# Mutating a minibinder against a GatB/YqeY domain protein

The surface this binder covers is mostly helical, with a little loop at its edges, and it mixes greasy side chains with charged and polar ones. It belongs to a bacterial GatB/YqeY domain-containing protein, and the binder is a 74-residue design built on two helices.

Target sequence: MSLKSQLQSDLTEAMKARDEVKVATLRLLKAATMKFEVSGKEKVEATDDDVLKILKKEVKQRQDSIEQFEAGNRHDLAEIERKQLAVLEGYLPTQMNADELKAIVQAIITGTGTKSPSDMGKVMGLAMKKVAGQADGSMVREMVQKALTAL

Starting binder: GLTRLERILLRMGELKREIRALAAEAMRTARAAIGASRRRQERAGRKIGALKAEMRMLSGQVDVLKVDRYFLLQ

The predicted pose of the binder on its target:
């Protein structure tokens, strides 16, 4: 079953269950997917990879919005975003934990003989290739920066 | 009586005007003051960020309503 078909089935089940947060969240994701499908010269059908990319964009957007709402003391809107973020995160592939990421970054630093923060770009490129989408780019960057600063 | 779409569009218009006014205030404050106005500028920046995030939320809701309308009219 395609991810797009799974999301539609889940939306139907959420409507039956009257899970208002999940319904609202899945309708937003469906609208974003349809917008992608009609955005080019010809209408296309979103592949699983397309849907996953859209999902990751939606996750990132909500994380950023939560920070902005908290900084602006809009805790009411931050809470709405948090509930929707939790729904979206349930569809992401299993994400790499911090210990796994740290080990990868250290192995790259050791394997390349890296001795200086000036090698940030090299270490970052290799780390992103190694995690293969199982860790957020900003999380990888932060871990790489932290590891290089500790040298 | 306003529709849900009209209420959302009115709110978006309000946010755009408020963002513009705060941005203008922040710029004038930066020119006029050294040191003492930095905290005011930072508070304005935080409010602008939250208003822009609310605009993004409302834009998503508009997208959902446009999809609903599309299927209703088929």
């Amino acid at each position: 079953m395609s991810l797009k078909s799974q999301l539609q089935s889940d939306l139907t089940e959420a409507m039956k269950a009257r899970d208002e947060v999940k319904v609202a969240t899945l309708r937003l994701l469906k609208a974003a997917t349809m917008k992608f499908e009609v955005s080019g010269k010809e209408k296309v059908e979103a592949t699983d990879d397309d849907v996953l990319k859209i999902l990751k964009k939606e996750v990132k957007q909500r994380q950023d919005s939560i920070e902005q709402f908290e900084a602006g003391n809009r805790h009411d809107l931050a809470e709405i975003e948090r509930k929707q973020l939790a729904v979206l995160e349930g569809y992401l592939p299993t994400q790499m934990n911090a210990d796994e990421l740290k080990a990868i970054v250290q192995a790259i630093i050791t394997g390349t003989g890296t001795k200086s923060p000036s090698d940030m770009g090299k270490v970052m490129g290799l780390a992103m290739k190694k995690v293969a989408g199982q860790a957020d780019g900003s999380m990888v960057r932060e871990m790489v920066q932290k590891a290089l600063t500790a040298l | 009586g306003l529709t849900r779409l009209e209420r959302i569009l009115l709110r978006m218009g309000e946010l755009k005007r408020e963002i513009r006014a705060l941005a203008a205030e922040a710029m004038r404050t930066a020119r006029a003051a050294i040191g003492a106005s930095r905290r005011r500028q930072e508070r304005a920046g935080r409010k602008i960020g939250a208003l822009k995030a609310e605009m993004r939320m409302l834009s998503g809701q508009v997208d959902v309503l446009k999809v609903d309308r599309y299927f209703l009219l088929q």

The structures and binding changes here are a model's predictions for each complex, not measurements. Each candidate is compared with the template, the best design up to that point. The starting design has no reliable placement on the target, so its residues have no contacts we can trust.

## M57K + D68E

What happens when the binder's second helix trades a methionine for lysine and an aspartate for the longer glutamate? Neither original residue has a known partner.

Computed binding goes down. The candidate's placement is also uncertain, so contacts offer no explanation, and the template stays.

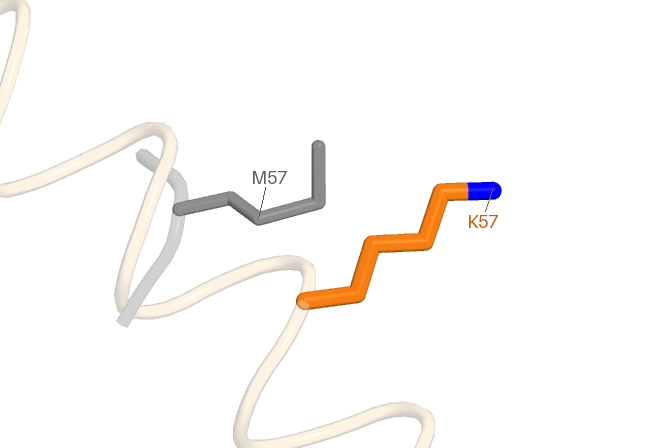
M57K, with the old binder laid onto the new pose: the old side chain is gray and the new one orange, while target residues, blue in these close-ups, are too distant to be drawn here. Throughout, dashed lines are the polar contacts of just the one model drawn; the text follows the consensus of the predictions, so the two can differ.

## R46K + V64W + F71H

How does the second helix take a different positive residue at 46, a much larger side chain at 64 and a more polar ring at 71? The old contacts are unknown for all three.

The set lowers computed binding and is dropped. With the complex still unsettled, no single mutation can be blamed.

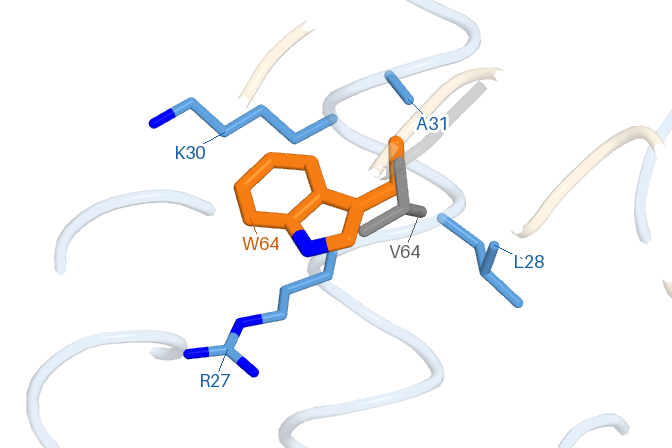
V64W, shown with target residues R27, L28, K30 and A31.

## R46E

Does reversing the charge at binder position 46 matter? The arginine, on the second helix, has no established partner.

Computed binding holds about level, and the template keeps R46. The new glutamate rests against the target's A71. An alanine side chain has no charge to pair with, which may be why the sign makes little difference.

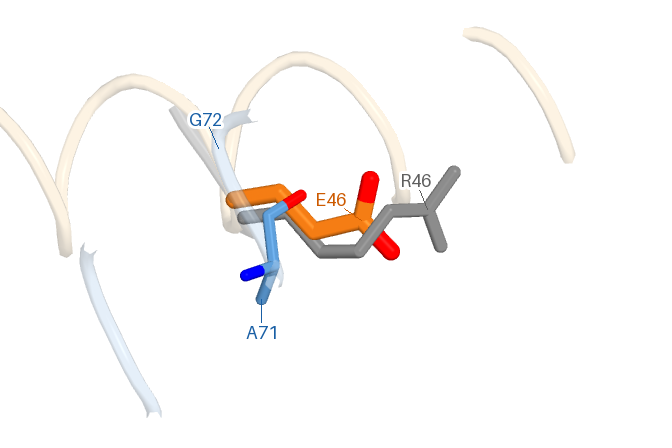
R46E, shown with target residues A71 and G72.

## G49Y + G60L

What if two glycines in the binder's second helix gain large side chains? Neither has a known contact, and glycine is generally a poor helix former.

Computed binding falls, so both glycines stay. The added bulk might crowd the target, but the pose is too doubtful to tell.

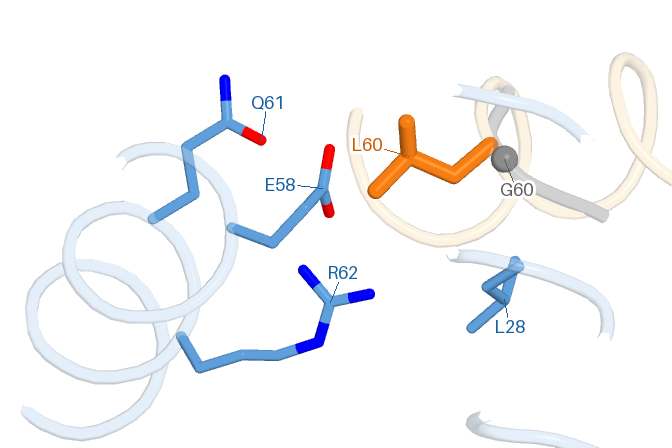
G60L, shown with target residues L28, E58, Q61 and R62.

## R56W

How does a broad aromatic ring compare with the binder's R56, midway along the second helix? The arginine's partners are unknown at this stage.

There is little change in computed binding. The tryptophan gives the binder no definite position on the target and is not kept.

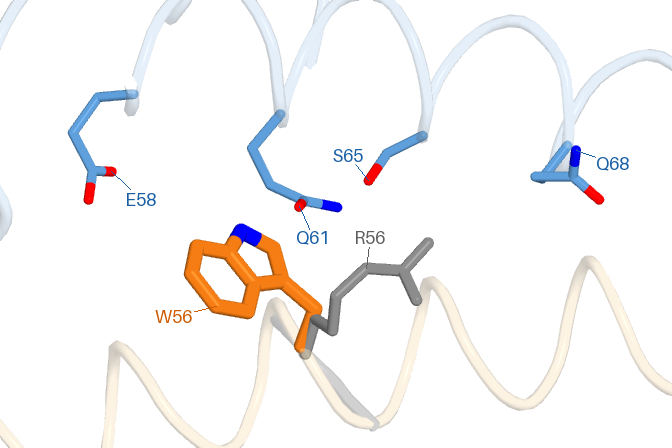
R56W, shown with target residues E58, Q61, S65 and Q68.

## A50S

Does adding a hydroxyl to the binder's A50 make a difference? This second-helix alanine has no assigned contact.

Computed binding stays roughly where it was. Serine could form a hydrogen bond, but the uncertain pose cannot show whether it does. Alanine remains.

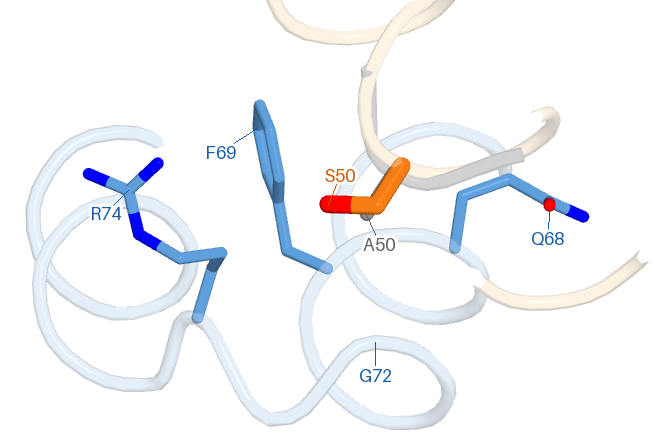
A50S, shown with target residues Q68, F69, G72 and R74.

## E54I + V64Y + V67I

What comes of making the second helix greasier and bulkier, with an acid removed and two valines enlarged? None of the three has a dependable contact beforehand.

Down goes computed binding, and the template is unchanged. The binder still lacks a clear placement, leaving the cause open.

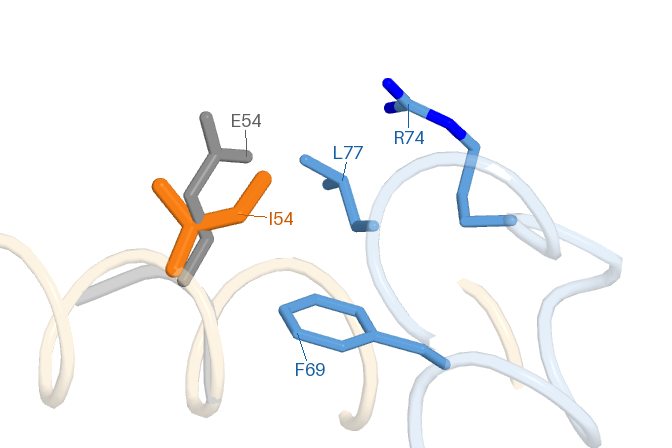
E54I, shown with target residues F69, R74 and L77.

## A53M

What does a long, flexible methionine do in place of the binder's A53? The alanine sits on the second helix, with no known partner.

The candidate's computed binding is about the same as the template's. Its pose is unresolved too, so we learn little about the room available here, and A53 stays.

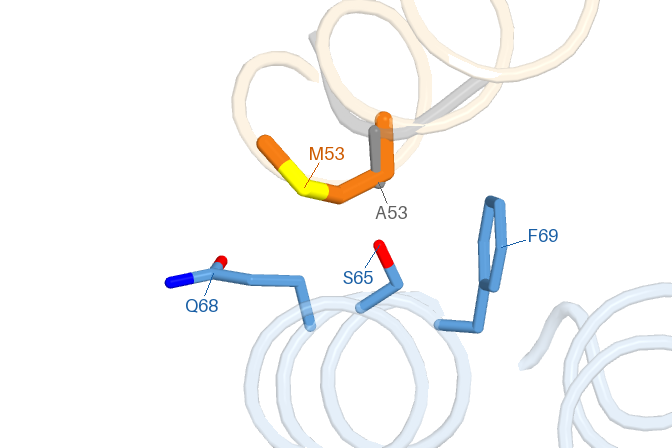
A53M, shown with target residues S65, Q68 and F69.

## L9Q + Q41E

How does the binder respond to a polar residue at 9 on the first helix and an acid at 41 on the second? Neither old side chain has a known contact.

Computed binding goes up, and this candidate becomes the template. The binder now has a defined pose, yet neither Q9 nor E41 touches the target consistently. The pair may act through the binder's own fold or surface charge, but the contacts do not explain the gain.

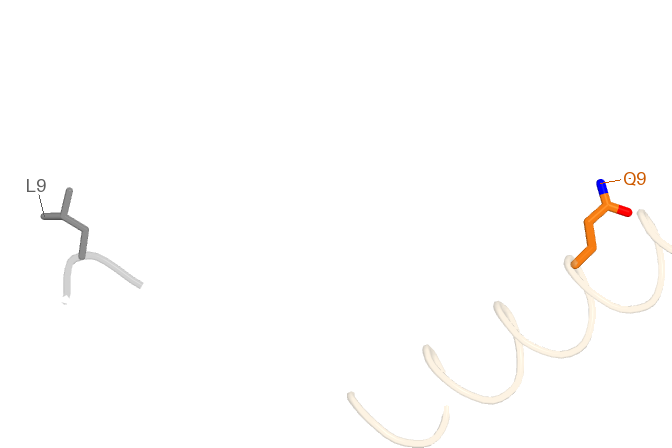
L9Q, with the old binder laid onto the new pose and no target residue close enough to draw.

## R69M

What happens when the binder loses a positive charge near the end of its second helix? R69 makes no lasting contact with the target.

Computed binding rises, and M69 joins the template. The methionine has no regular partner on the target either. Less repulsion from the target's basic residues is one possibility, though only a guess.

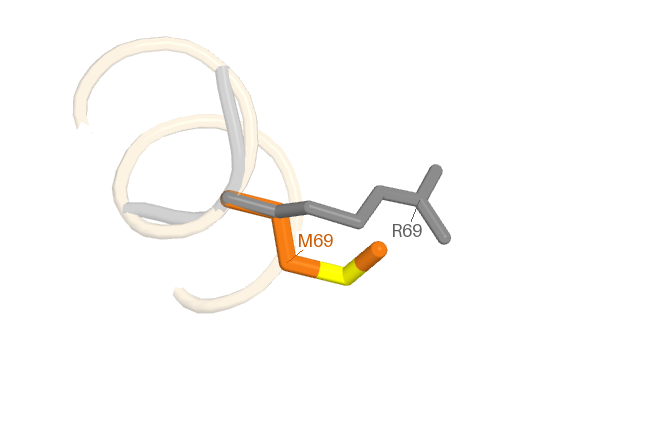
R69M, with no target residue close enough to draw.

## M55L

Does it matter which hydrophobic residue fills binder position 55? The methionine is on the second helix but outside the interface.

The swap leaves computed binding essentially unchanged, and M55 is retained. Leucine also stays off the target, as might be expected of a conservative change away from the contact face.

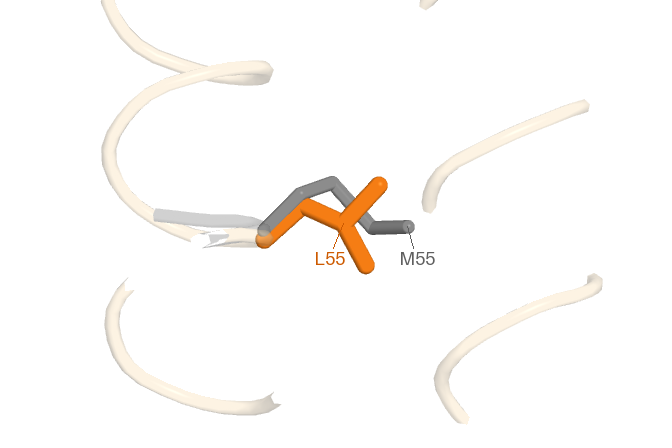
M55L, with no target residue close enough to draw.

## R46T + V64D

What if the binder's R46 shrinks to threonine while its V64 becomes an acid? In the template, R46 leans on the target's A71, and V64 nestles against the target's R27 and L28.

Computed binding drops sharply, and the candidate is discarded. The binder no longer holds a definite pose. V64D is the likelier cause, since it puts a charge where valine covered a leucine, and position 46 tolerated glutamate earlier. Neither mutation is tested alone, however.

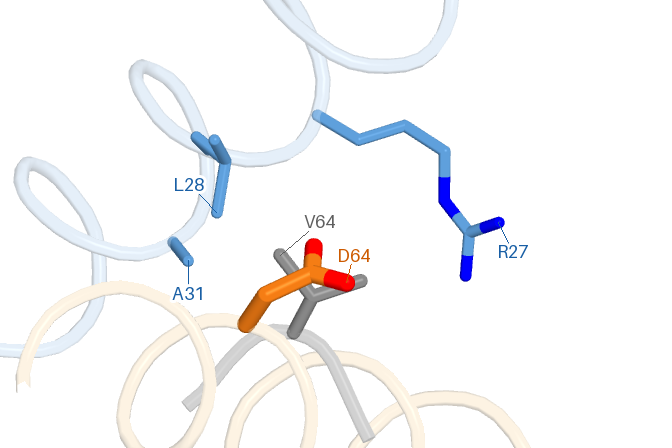
V64D, shown with target residues R27, L28 and A31.

## A53D + D68P

How do an acid at 53 and a proline at 68 sit in the second helix? The binder's A53 lies against the target's S65 and F69, and its D68 forms a salt bridge with the target's R27.

The result is a steep fall in computed binding, so the template stands. The pose becomes unreliable again. Proline cannot make the salt bridge and tends to break helices, while aspartate brings charge beside an aromatic ring. Either could account for the loss.

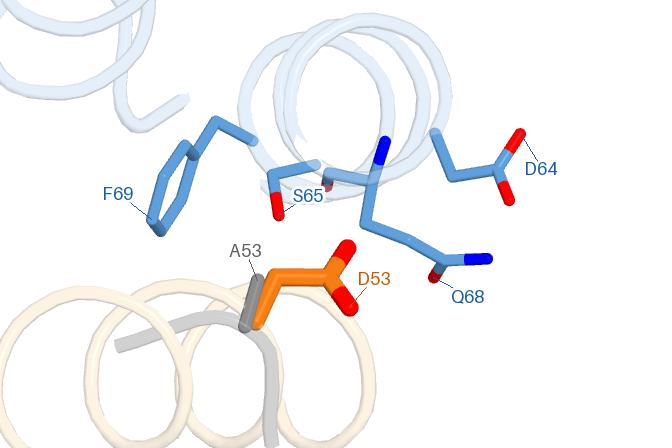
A53D, with the variant laid onto the earlier design's pose and shown with target residues D64, S65, Q68 and F69.

## M57Q

What changes when the binder's M57 gives way to a polar residue of similar length? The methionine reaches from the second helix to the target's F69, L77, I80 and E81.

Computed binding goes down, and M57 stays. Glutamine still touches F69 and E81 and adds a hydrogen bond to E81, but it loses L77 and I80. One polar bond seems a poor trade for covering this greasy patch. The earlier loss with lysine here fits that reading, though it came with another mutation.

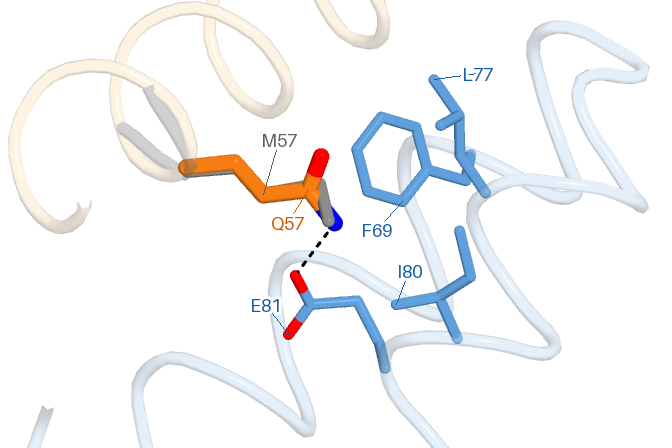
M57Q, shown with target residues F69, L77, I80 and E81.

## A32E + E42A + F71E

What follows from adding an acid to the binder's first helix, removing one from the second and turning F71 into glutamate? A32 and E42 make no consistent target contact, while F71 rests on the target's M34.

Computed binding climbs substantially, and all three mutations enter the template. E71 gives up M34 and forms a salt bridge with the target's K30, while E32 and A42 stay clear of the interface. Elsewhere, the binder's R56 loses touch with the target's Q61, and its M57 with the target's I80.

The salt bridge is the most plausible reason, since this end of the site is rich in positive charge. No candidate isolates F71E, so the credit belongs to the trio.

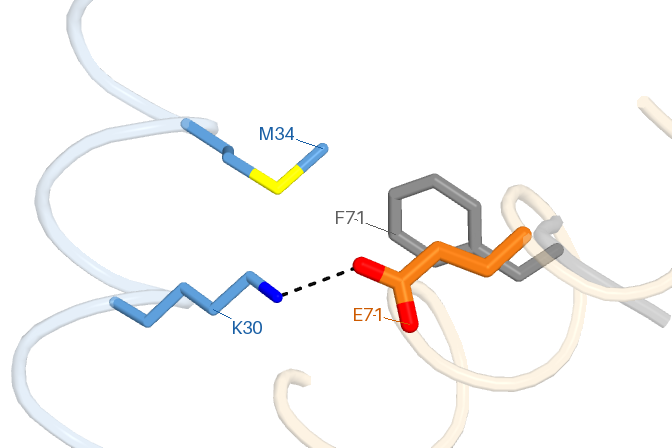
F71E, shown with target residues K30 and M34.

## A53D

What does aspartate at binder position 53 do by itself, in the updated template? The alanine still sits against the target's S65 and F69.

Computed binding goes down by a wide margin, and the mutation is rejected. D53 hydrogen-bonds to the target's S65 and presses against S65, Q68 and F69, and the binder's M57 regains the target's I80. But the binder's A50 and E54 both lose their contact with F69.

Burying a charge beside that ring probably costs more than the hydrogen bond returns, and it seems to unseat the neighbors. Charge is a better suspect than size, since methionine made little difference here, although that was in a design without a settled pose.

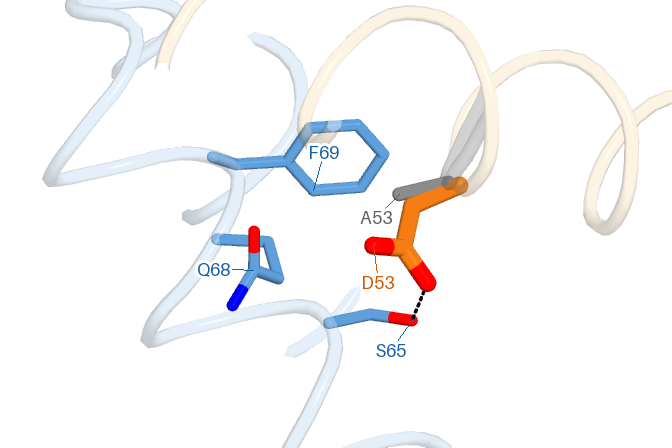
A53D, shown with target residues S65, Q68 and F69.

## The best design and what the target wants

The best design carries L9Q + A32E + Q41E + E42A + R69M + F71E. Its computed binding is far above that of the start, and its interface is predicted with confidence.

Final binder: GLTRLERIQLRMGELKREIRALAAEAMRTAREAIGASRRREARAGRKIGALKAEMRMLSGQVDVLKVDMYELLQ

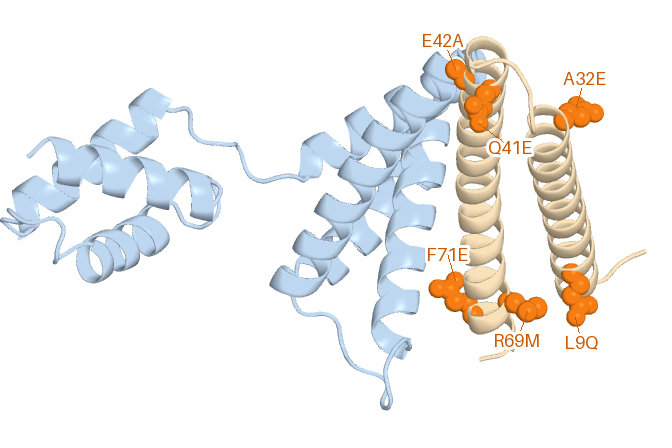
The whole final complex, with the target pale blue, the binder pale orange and the side chains that differ from the start as orange spheres.

The predictions favor one helix, the binder's second, spanning two patches of the target. The first centers on the target's F69 and L77. The binder's A50, A53, E54 and M57 gather around F69, with E54 and M57 also reaching L77 and E54 pairing with the target's R74. Position 57 appears to need a long hydrophobic side chain, and position 53 an uncharged one such as alanine. At the rim, binder position 46 meets the target's A71 and seems less particular about charge.

The second patch is a hydrophobic strip bordered by positive charges. The binder's V64 covers the target's L28, its V67 covers A31 and M34, and its Y70 lies on M34 while hydrogen-bonding to K43. Around them, the binder's acids D63, D68 and E71 pair with the target's K35, R27 and K30, respectively. The favored pattern is compact hydrophobic residues in the middle and acids along the edges, though these positions are never varied singly.

The clearest things to avoid are an acid at 53 and a polar residue at 57, where new hydrogen bonds come with weaker predicted binding. An acid or a large ring at 64 and a proline at 68 are also suspect, but only from combined mutations. Positions away from the interface deserve attention too, since five of the six retained mutations make no lasting contact with the target.